# Mutations in an antibody Fv designed against a DUF1416 protein

The target was a DUF1416 domain-containing protein from Actinomycetes, possibly a single domain of it. The site spanned several strands and their adjoining loops.

Target sequence: MITGRVVDSSGATVGGAFVRLLDSSDEFTAEVVASATGDFRFFAAPGAWKVRALSSAGNGDAVVTPSGAGLHEVDIKVA

Starting Fv: VH: QVQLQQSGAELVKPGASVKLSCKASGYTFIIFEIYWVKQRPGQGLEWIGEIYPIFGNTNFNEKFKSKATLTVDKSSSTAYMQLSSLTSEDSAVYYCTRGGRYDYWGQGTLVTVSA VL: DIQMTQSPASLSVSVGETVTITCRASENILDFLAWYQQKQGKSPQLLVYAGSNLADGVPSRFSGSGSGTQYSLKINSLQSEDFGSYYCQHHLKLPYTFGGGTKLEIK

The predicted pose of the binder on its target:
Amino acid sequence: MITGRVVDSSGATVGGAFVRLLDSSDEFTAEVVASATGDFRFFAAPGAWKVRALSSAGNGDAVVTPSGAGLHEVDIKVA
Amino acid sequence: QVQLQQSGAELVKPGASVKLSCKASGYTFIIFEIYWVKQRPGQGLEWIGEIYPIFGNTNFNEKFKSKATLTVDKSSSTAYMQLSSLTSEDSAVYYCTRGGRYDYWGQGTLVTVSA
Amino acid sequence: DIQMTQSPASLSVSVGETVTITCRASENILDFLAWYQQKQGKSPQLLVYAGSNLADGVPSRFSGSGSGTQYSLKINSLQSEDFGSYYCQHHLKLPYTFGGGTKLEIK
Repeated sequence: MITGRVVDSSGATVGGAFVRLLDSSDEFTAEVVASATGDFRFFAAPGAWKVRALSSAGNGDAVVTPSGAGLHEVDIKVA
Repeated sequence: QVQLQQSGAELVKPGASVKLSCKASGYTFIIFEIYWVKQRPGQGLEWIGEIYPIFGNTNFNEKFKSKATLTVDKSSSTAYMQLSSLTSEDSAVYYCTRGGRYDYWGQGTLVTVSA
Repeated sequence: DIQMTQSPASLSVSVGETVTITCRASENILDFLAWYQQKQGKSPQLLVYAGSNLADGVPSRFSGSGSGTQYSLKINSLQSEDFGSYYCQHHLKLPYTFGGGTKLEIK
């Protein structure tokens, strides 16, 4: 499971961002709307993924490589 | 059928600006970003930048950040790139392409900057 | 920025030969790597995505391989329609740079 929060450049959480899970082809596999506190989660197989957040406060992404089962945390900074 | 239809060739003078268009059809425009790519005659490809239509967010290759301005018109499903302060170095074919796997490209727009 | 070093810059080969084009990234790009073919006067066309997957409609004589910082495009039994230019591109992180290109010409 991939989980985390969307934050802005000041470190404040950003609610309501559109968050996408992208495979290594940049084709999106899933999309969720982050919670009011900026929380998101995806169920993803092991491998390399890009998590991308889009909001009116900005955009950003991060790479996460879950190696197996469990929680893999990644925060996304939007600017 | 996904299509990206680009505006026609431009002949412009140094110091002027030009605005290129890329009209998308066959998919939901706001779902995917649009990239822009430069190719000078006989040269390779350079990534210019991208725009996410839903909020208008942009990201640029630093080389092009002061040269190019990216916008969209969501009502017409059209992306635009404005090139400013044109020089002979800006003479090139400019492509737009859609995000996802980048398997859909416009036909290119030739810009020729000539005194 | 991630630099993409593509080699060779050009090749002169005959129909039926096997060709390998290489692309080296300045850092691990985690298979966020695409290969494009560009025929004279045409837009680029996707050949390979995610380092090794063939795009729809691409002949099986094309293959992508590699991982980390080293990637290759191989063309088995070259056909006359395969002549043109080939580019790699990473899309791990901004900016999404291209390799310098490989021009494939008839010998």

The target's strands presented hydrophobic F18, L22, L54 and V63, basic R20, K50 and R52, and polar N59. Its D23–F28 loop carried acidic D26 and E27.

Nothing was measured: all structures were predicted, and all binding outcomes inferred from them. Numbering is sequential along each chain, with binder residues marked VH or VL. Each variant was made from, and compared with, the best design so far, called the parent sequence.

## Variant 1: VL Y49->W

Framework residue VL Y49 lay against target S25. With tryptophan there, predicted binding weakened. The larger ring kept that contact and VH R101 gained a hydrogen bond to the same serine, so the contacts did not explain the loss.

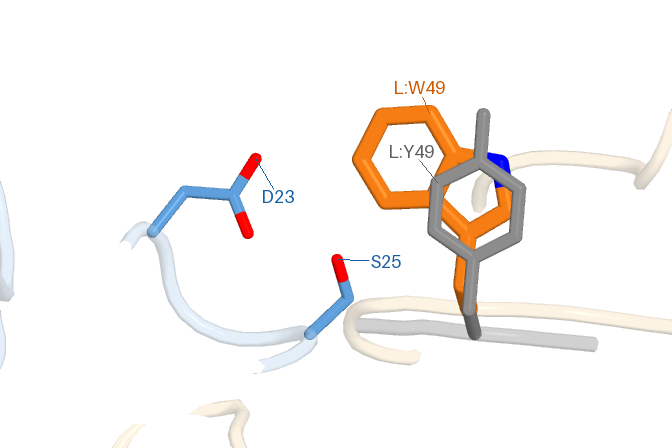
VL Y49->W beside target D23 and S25, with the old side chain gray, the new one orange and the target's residues blue. In every panel, a dashed line is a polar contact in that particular model; the text counts only contacts that most of the models share.

## Variant 2: VL L92->W

VL L92, in CDR-L3, touched target V63. The tryptophan variant was predicted to bind less tightly than the parent sequence. It retained that contact and added a backbone hydrogen bond to target K50, leaving no evident cause for the decline.

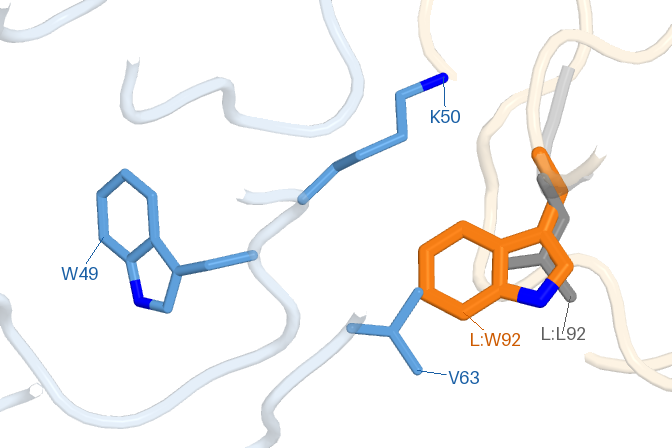
VL L92->W with target W49, K50 and V63.

## Variant 3: VH N57->R, VL Y96->K

VH N57 hydrogen-bonded to the backbone of target S55 and touched target N59; VL Y96 hydrogen-bonded to target K50. The prediction for this pair was much worse binding. No reliable complex emerged. Added positive charge near the target's basic strands may have been unfavorable.

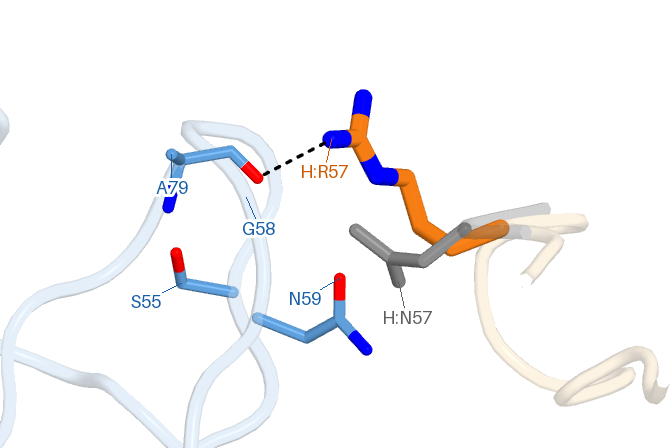
VH N57->R with target S55, G58, N59 and A79.

## Variant 4: VH G100->Q, VL L92->T

VH G100, in CDR-H3, grazed target S25, D26 and E27, while VL L92 met target V63. These changes seemed to hurt predicted binding badly. The Fv could not be placed with confidence, so contacts offered no explanation.

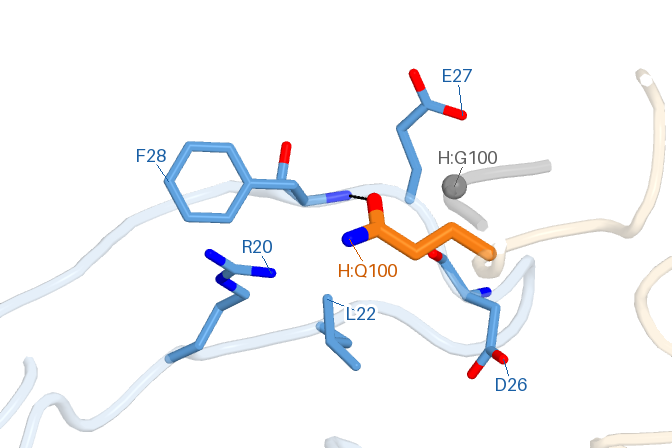
VH G100->Q with target R20, L22, D26, E27 and F28.

## Variant 5: VH F55->I, VH T58->E, VL Y96->R

VH F55 covered target F18, L54, S55 and S56, VH T58 brushed target N59, and VL Y96 hydrogen-bonded to target K50. The variant showed poorer predicted binding. VH I55 no longer reached target S56, and VL R96 put a like charge beside target K50. Reduced packing or repulsion could have been responsible.

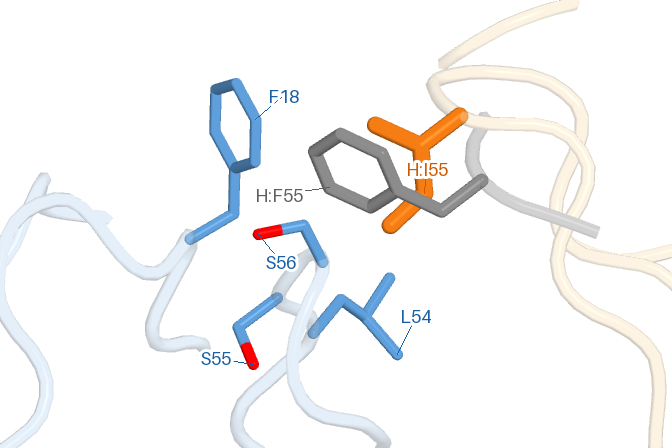
VH F55->I with target F18, L54, S55 and S56.

## Variant 6: VL A50->L

VL A50, in CDR-L2, sat against target S24 and S25. With leucine there, modelled binding weakened sharply. No dependable pose remained, suggesting that the target loop left little room for a larger side chain.

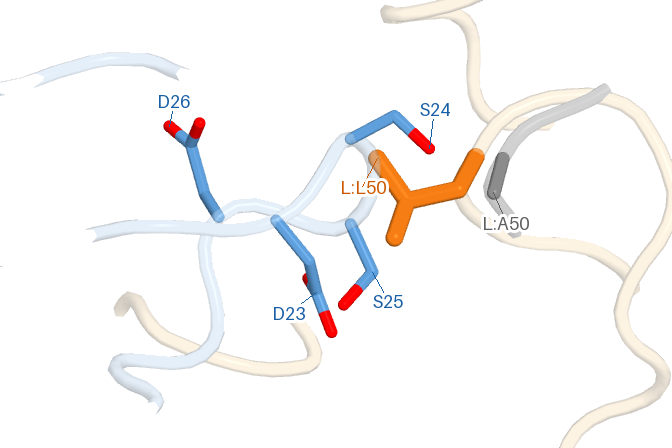
VL A50->L laid onto the parent sequence's pose, with target D23, S24, S25 and D26.

## Variant 7: VH F32->Y, VH Y52->T, VL L33->Y

VH F32 contacted target F28, VH Y52 rested on target R52, L54 and N59, and VL L33 skimmed target S24. The variant was predicted to bind about as tightly as the parent sequence, which was retained. VH Y32 lost steady contact, whereas VH T52 touched target L54 and hydrogen-bonded to target N59. A new salt bridge from VH E50 to target R52 may have helped offset the lost aromatic packing.

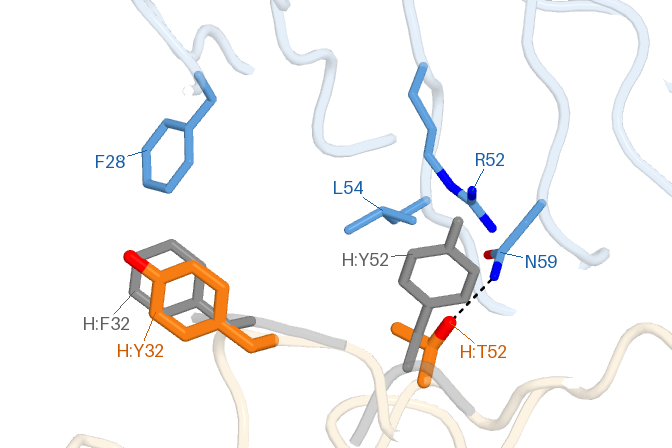
VH Y52->T and VH F32->Y with target F28, R52, L54 and N59.

## Variant 8: VH G100->Y, VH D103->G, VL H91->N

VH G100 scarcely met the target's acidic loop, and VH D103 had no steady target contact. VL H91 touched target S25 and D26 and made a backbone hydrogen bond to target K50. The computed result was worse binding.

VH Y100 hydrogen-bonded to target R20 and lay against target L22, D26 and F28. VL N91 hydrogen-bonded to target D26 but left S25, and VH Y102 lost its packing against target D26. Those losses, or a CDR-H3 loosened by VH G103, may have outweighed the gains.

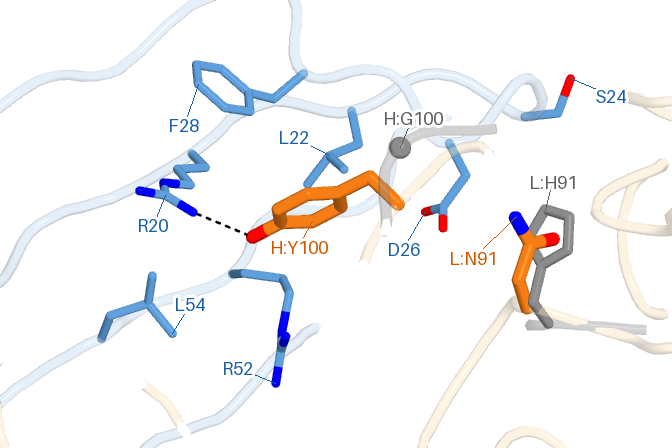
VL H91->N and VH G100->Y with target R20, L22, S24, D26, F28, R52 and L54.

## Variant 9: VH N57->S, VL K93->Y

VH N57 engaged target S55 and N59, while VL K93 made no lasting target contact. The changes seemed to help predicted binding, and this variant became the parent sequence. VH S57 fitted against target G58 and N59, hydrogen-bonding to the latter. VL Y93 reached target V63, and VL Y96 gained a hydrogen bond to target R52. A closer polar fit and added hydrophobic cover were both plausible contributors.

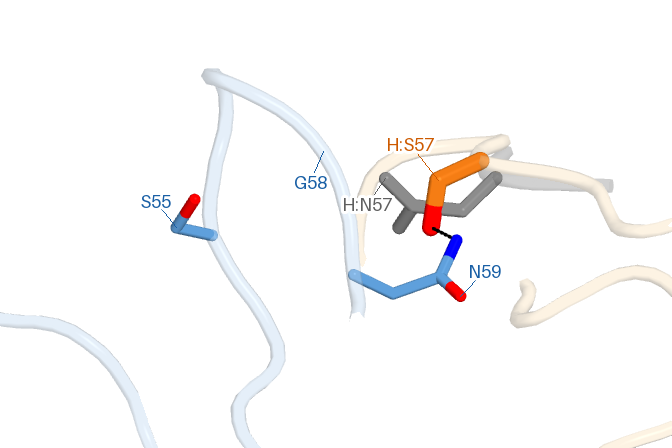
VH N57->S with target S55, G58 and N59.

## Variant 10: VH G100->P, VL H91->Q, VL L92->I

VH G100 bordered the target's acidic loop, VL H91 engaged target S25, D26 and K50, and VL L92 met target K50 and V63. The variant showed far poorer predicted binding. Its placement was uncertain. Proline may have distorted CDR-H3, although the mutations were not separated.

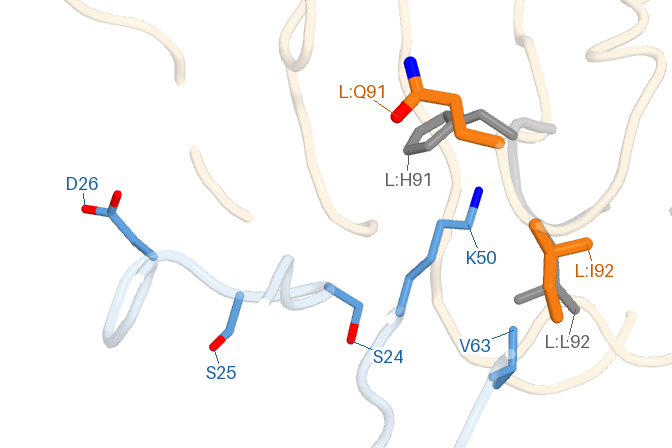
VL H91->Q and VL L92->I with target S24, S25, D26, K50 and V63.

## Variant 11: VL H91->K

VL H91 touched target S25 and hydrogen-bonded to target D26 and K50. With lysine there, predicted binding weakened. VL K91 kept the backbone bond to target K50 but lay against D26 without a hydrogen bond or salt bridge. VH Y102 also lost its bond to target D26, perhaps leaving that carboxylate poorly satisfied.

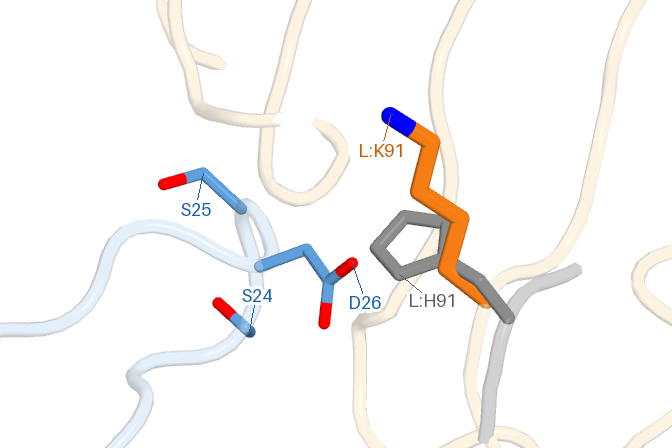
VL H91->K with target S24, S25 and D26.

## Variant 12: VH Y52->R, VL F32->M

VH Y52 hydrogen-bonded to target R52 and touched L54 and N59 nearby; VL F32 covered target D23, S24 and K50. The variant was predicted to bind far less tightly than the parent sequence. No trustworthy pose was found. Losing both rings, or placing arginine beside target R52, could have accounted for this.

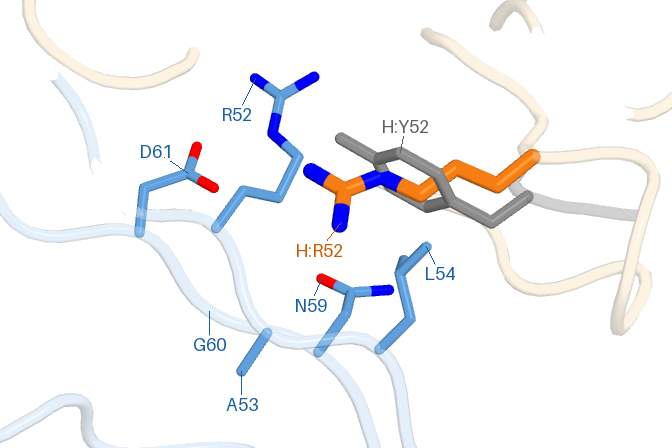
VH Y52->R with target R52, A53, L54, N59, G60 and D61.

## Variant 13: VH G100->Y, VH Y102->R, VL H91->K

VH G100 made only glancing contact with the target's acidic loop, while VH Y102 and VL H91 hydrogen-bonded to target D26. The prediction was better binding, and all three mutations were carried forward.

VH Y100 lay against target L22, D26 and F28 and hydrogen-bonded to target R20. New salt bridges joined VH R102 to target E27, VL K91 to target D26, VH E33 to target R20, and VH E50 to target R52. Fuller packing and matched charges probably acted together, since VL K91 alone and VH Y100 with other partners had fared worse.

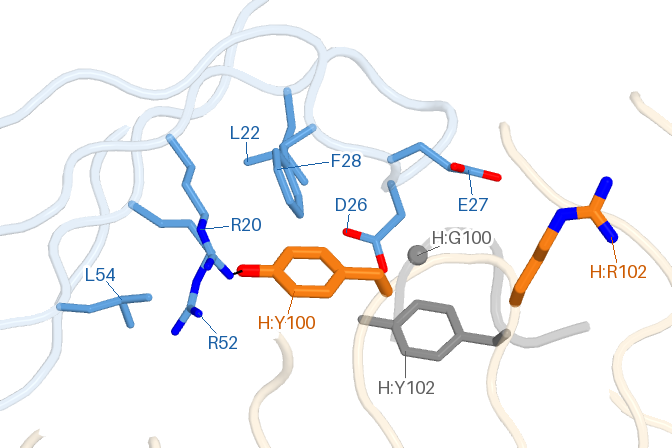
VH G100->Y and VH Y102->R with target R20, L22, D26, E27, F28, R52 and L54.

## Variant 14: VH E50->W

VH E50, in CDR-H2, formed a salt bridge with target R52 and a hydrogen bond to target N59. The change seemed to do little to predicted binding and was not kept. VH W50 lay against target R52, to which VH Y100 gained a hydrogen bond. These gains may have balanced the lost polar contacts, including the bridge from VH R102 to target E27.

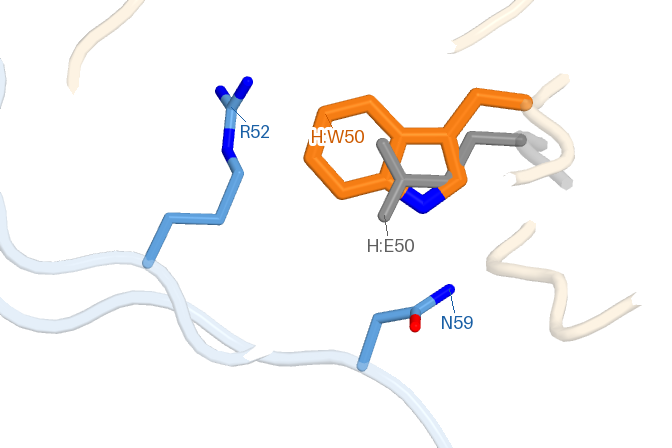
VH E50->W with target R52 and N59.

## Variant 15: VL L92->W

In the current parent sequence, VL L92 still touched target V63. The tryptophan variant showed better predicted binding and became the new parent sequence. Its ring spanned target A48 and V63, and VH Y100 gained packing against target R52. The same mutation had been unfavorable in variant 2, so the benefit probably depended on intervening changes, perhaps neighboring VL K91 and Y93.

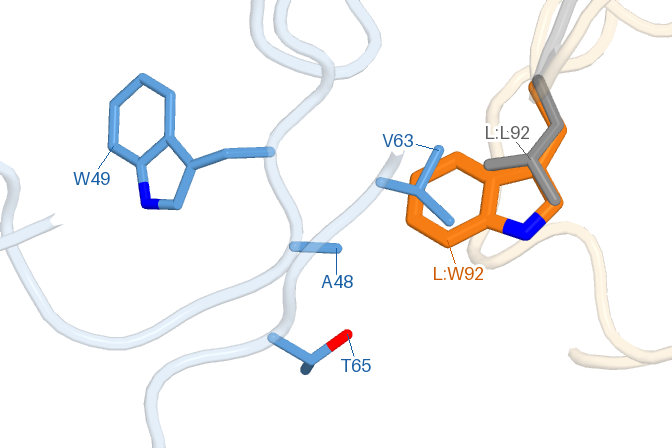
VL L92->W with target A48, W49, V63 and T65.

## Variant 16: VH Y100->G, VL L94->P

VH Y100 engaged target R20, L22, D26, F28 and R52. VL L94 touched target G60 and D61, with a backbone hydrog bond to the latter. With both mutations, predicted binding weakened greatly. No convincing complex was obtained. Glycine removed a well-packed ring and proline a backbone hydrogen-bond donor; either could have been damaging.

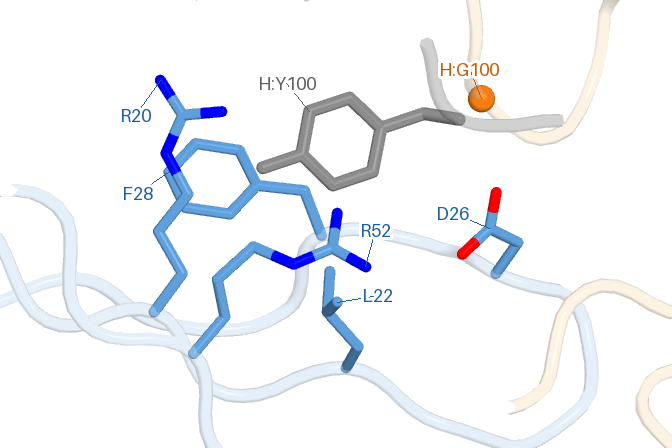
VH Y100->G with target R20, L22, D26, F28 and R52.

## Variant 17: VH T58->K, VH Y100->F, VL F32->Y

VH T58 paired backbones with target N59, VH Y100 hydrogen-bonded to target R20 and R52, and VL F32 nestled among target D23, S24, A48, W49 and K50. The variant was predicted to bind much less tightly than the parent sequence. Its pose was unresolved. Possible causes included the hydroxyl lost at VH 100, the hydroxyl added at VL 32 and the new charge at VH 58.

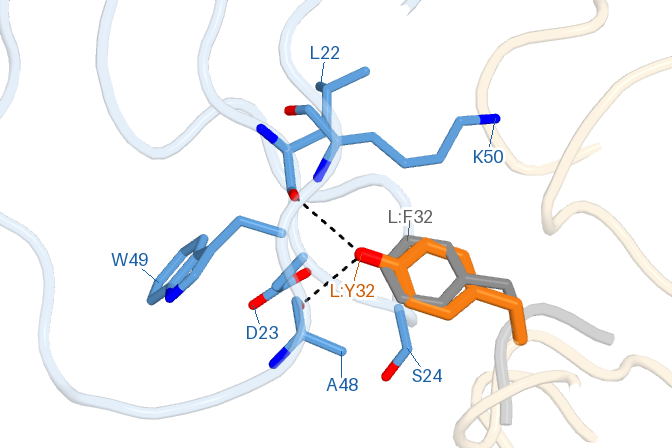
VL F32->Y with target L22, D23, S24, A48, W49 and K50.

## Variant 18: VH I54->Y, VH S57->R

VH I54 touched target F18, while VH S57 met target G58 and hydrogen-bonded to target S55 and N59. The computed result was much worse binding. VH Y54 still met target F18, but VH R57 lay along target S56, A57 and G58. VH E50, T58 and N59 all lost hydrogen bonds to target N59, suggesting that the bulkier side chains displaced CDR-H2.

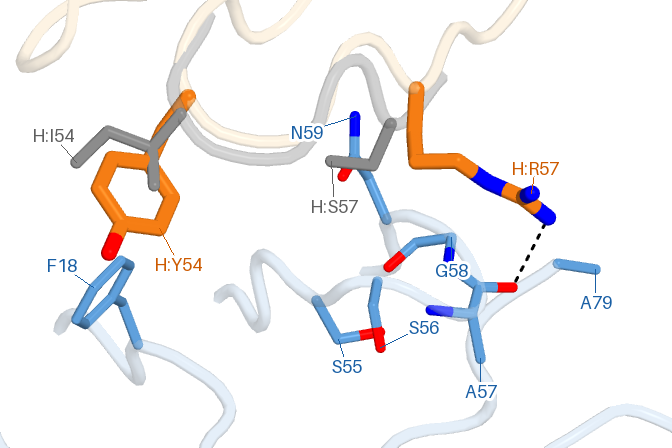
VH S57->R and VH I54->Y with target F18, S55, S56, A57, G58, N59 and A79.

## The final design and the target's preferences

Variant 15 was the best overall, with far better predicted binding than the start. It carried VH N57->S, G100->Y and Y102->R, and VL H91->K, L92->W and K93->Y.

Final Fv: VH: QVQLQQSGAELVKPGASVKLSCKASGYTFIIFEIYWVKQRPGQGLEWIGEIYPIFGSTNFNEKFKSKATLTVDKSSSTAYMQLSSLTSEDSAVYYCTRGYRRDYWGQGTLVTVSA VL: DIQMTQSPASLSVSVGETVTITCRASENILDFLAWYQQKQGKSPQLLVYAGSNLADGVPSRFSGSGSGTQYSLKINSLQSEDFGSYYCQHKWYLPYTFGGGTKLEIK

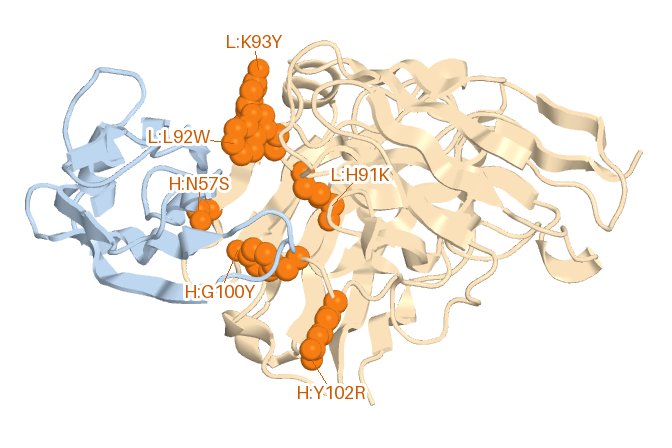
The final complex, with the target pale blue, the binder pale orange and side chains that differ from the start as orange spheres.

The predictions favored a binder that matched both charged regions of the site. VH R101, VH R102 and VL K91 faced target D26 and E27, while VH E33 and E50 faced the target's arginines, although tryptophan was tolerated at VH 50. Tyrosine at VH 100 linked the two regions, in combination with VH R102 and VL K91.

Around this center, the favored design placed hydrophobic VH Y52, I54 and F55 over the target's F18 and L54 patch, and VL F32, W92 and Y93 around target A48 and V63. A small polar residue at VH 57 suited target N59, and a neutral hydrogen-bonding tyrosine at VL 96 suited target K50.

The predictions disfavored extra bulk at VL 49 and especially VL 50. Arginine at VH 52 or 57, positive charge at VL 96, replacement of VL F32, and proline at VH 100 or VL 94 also accompanied losses, though only alongside other mutations. VL K91 and W92 were favored only with suitable partners elsewhere in the interface.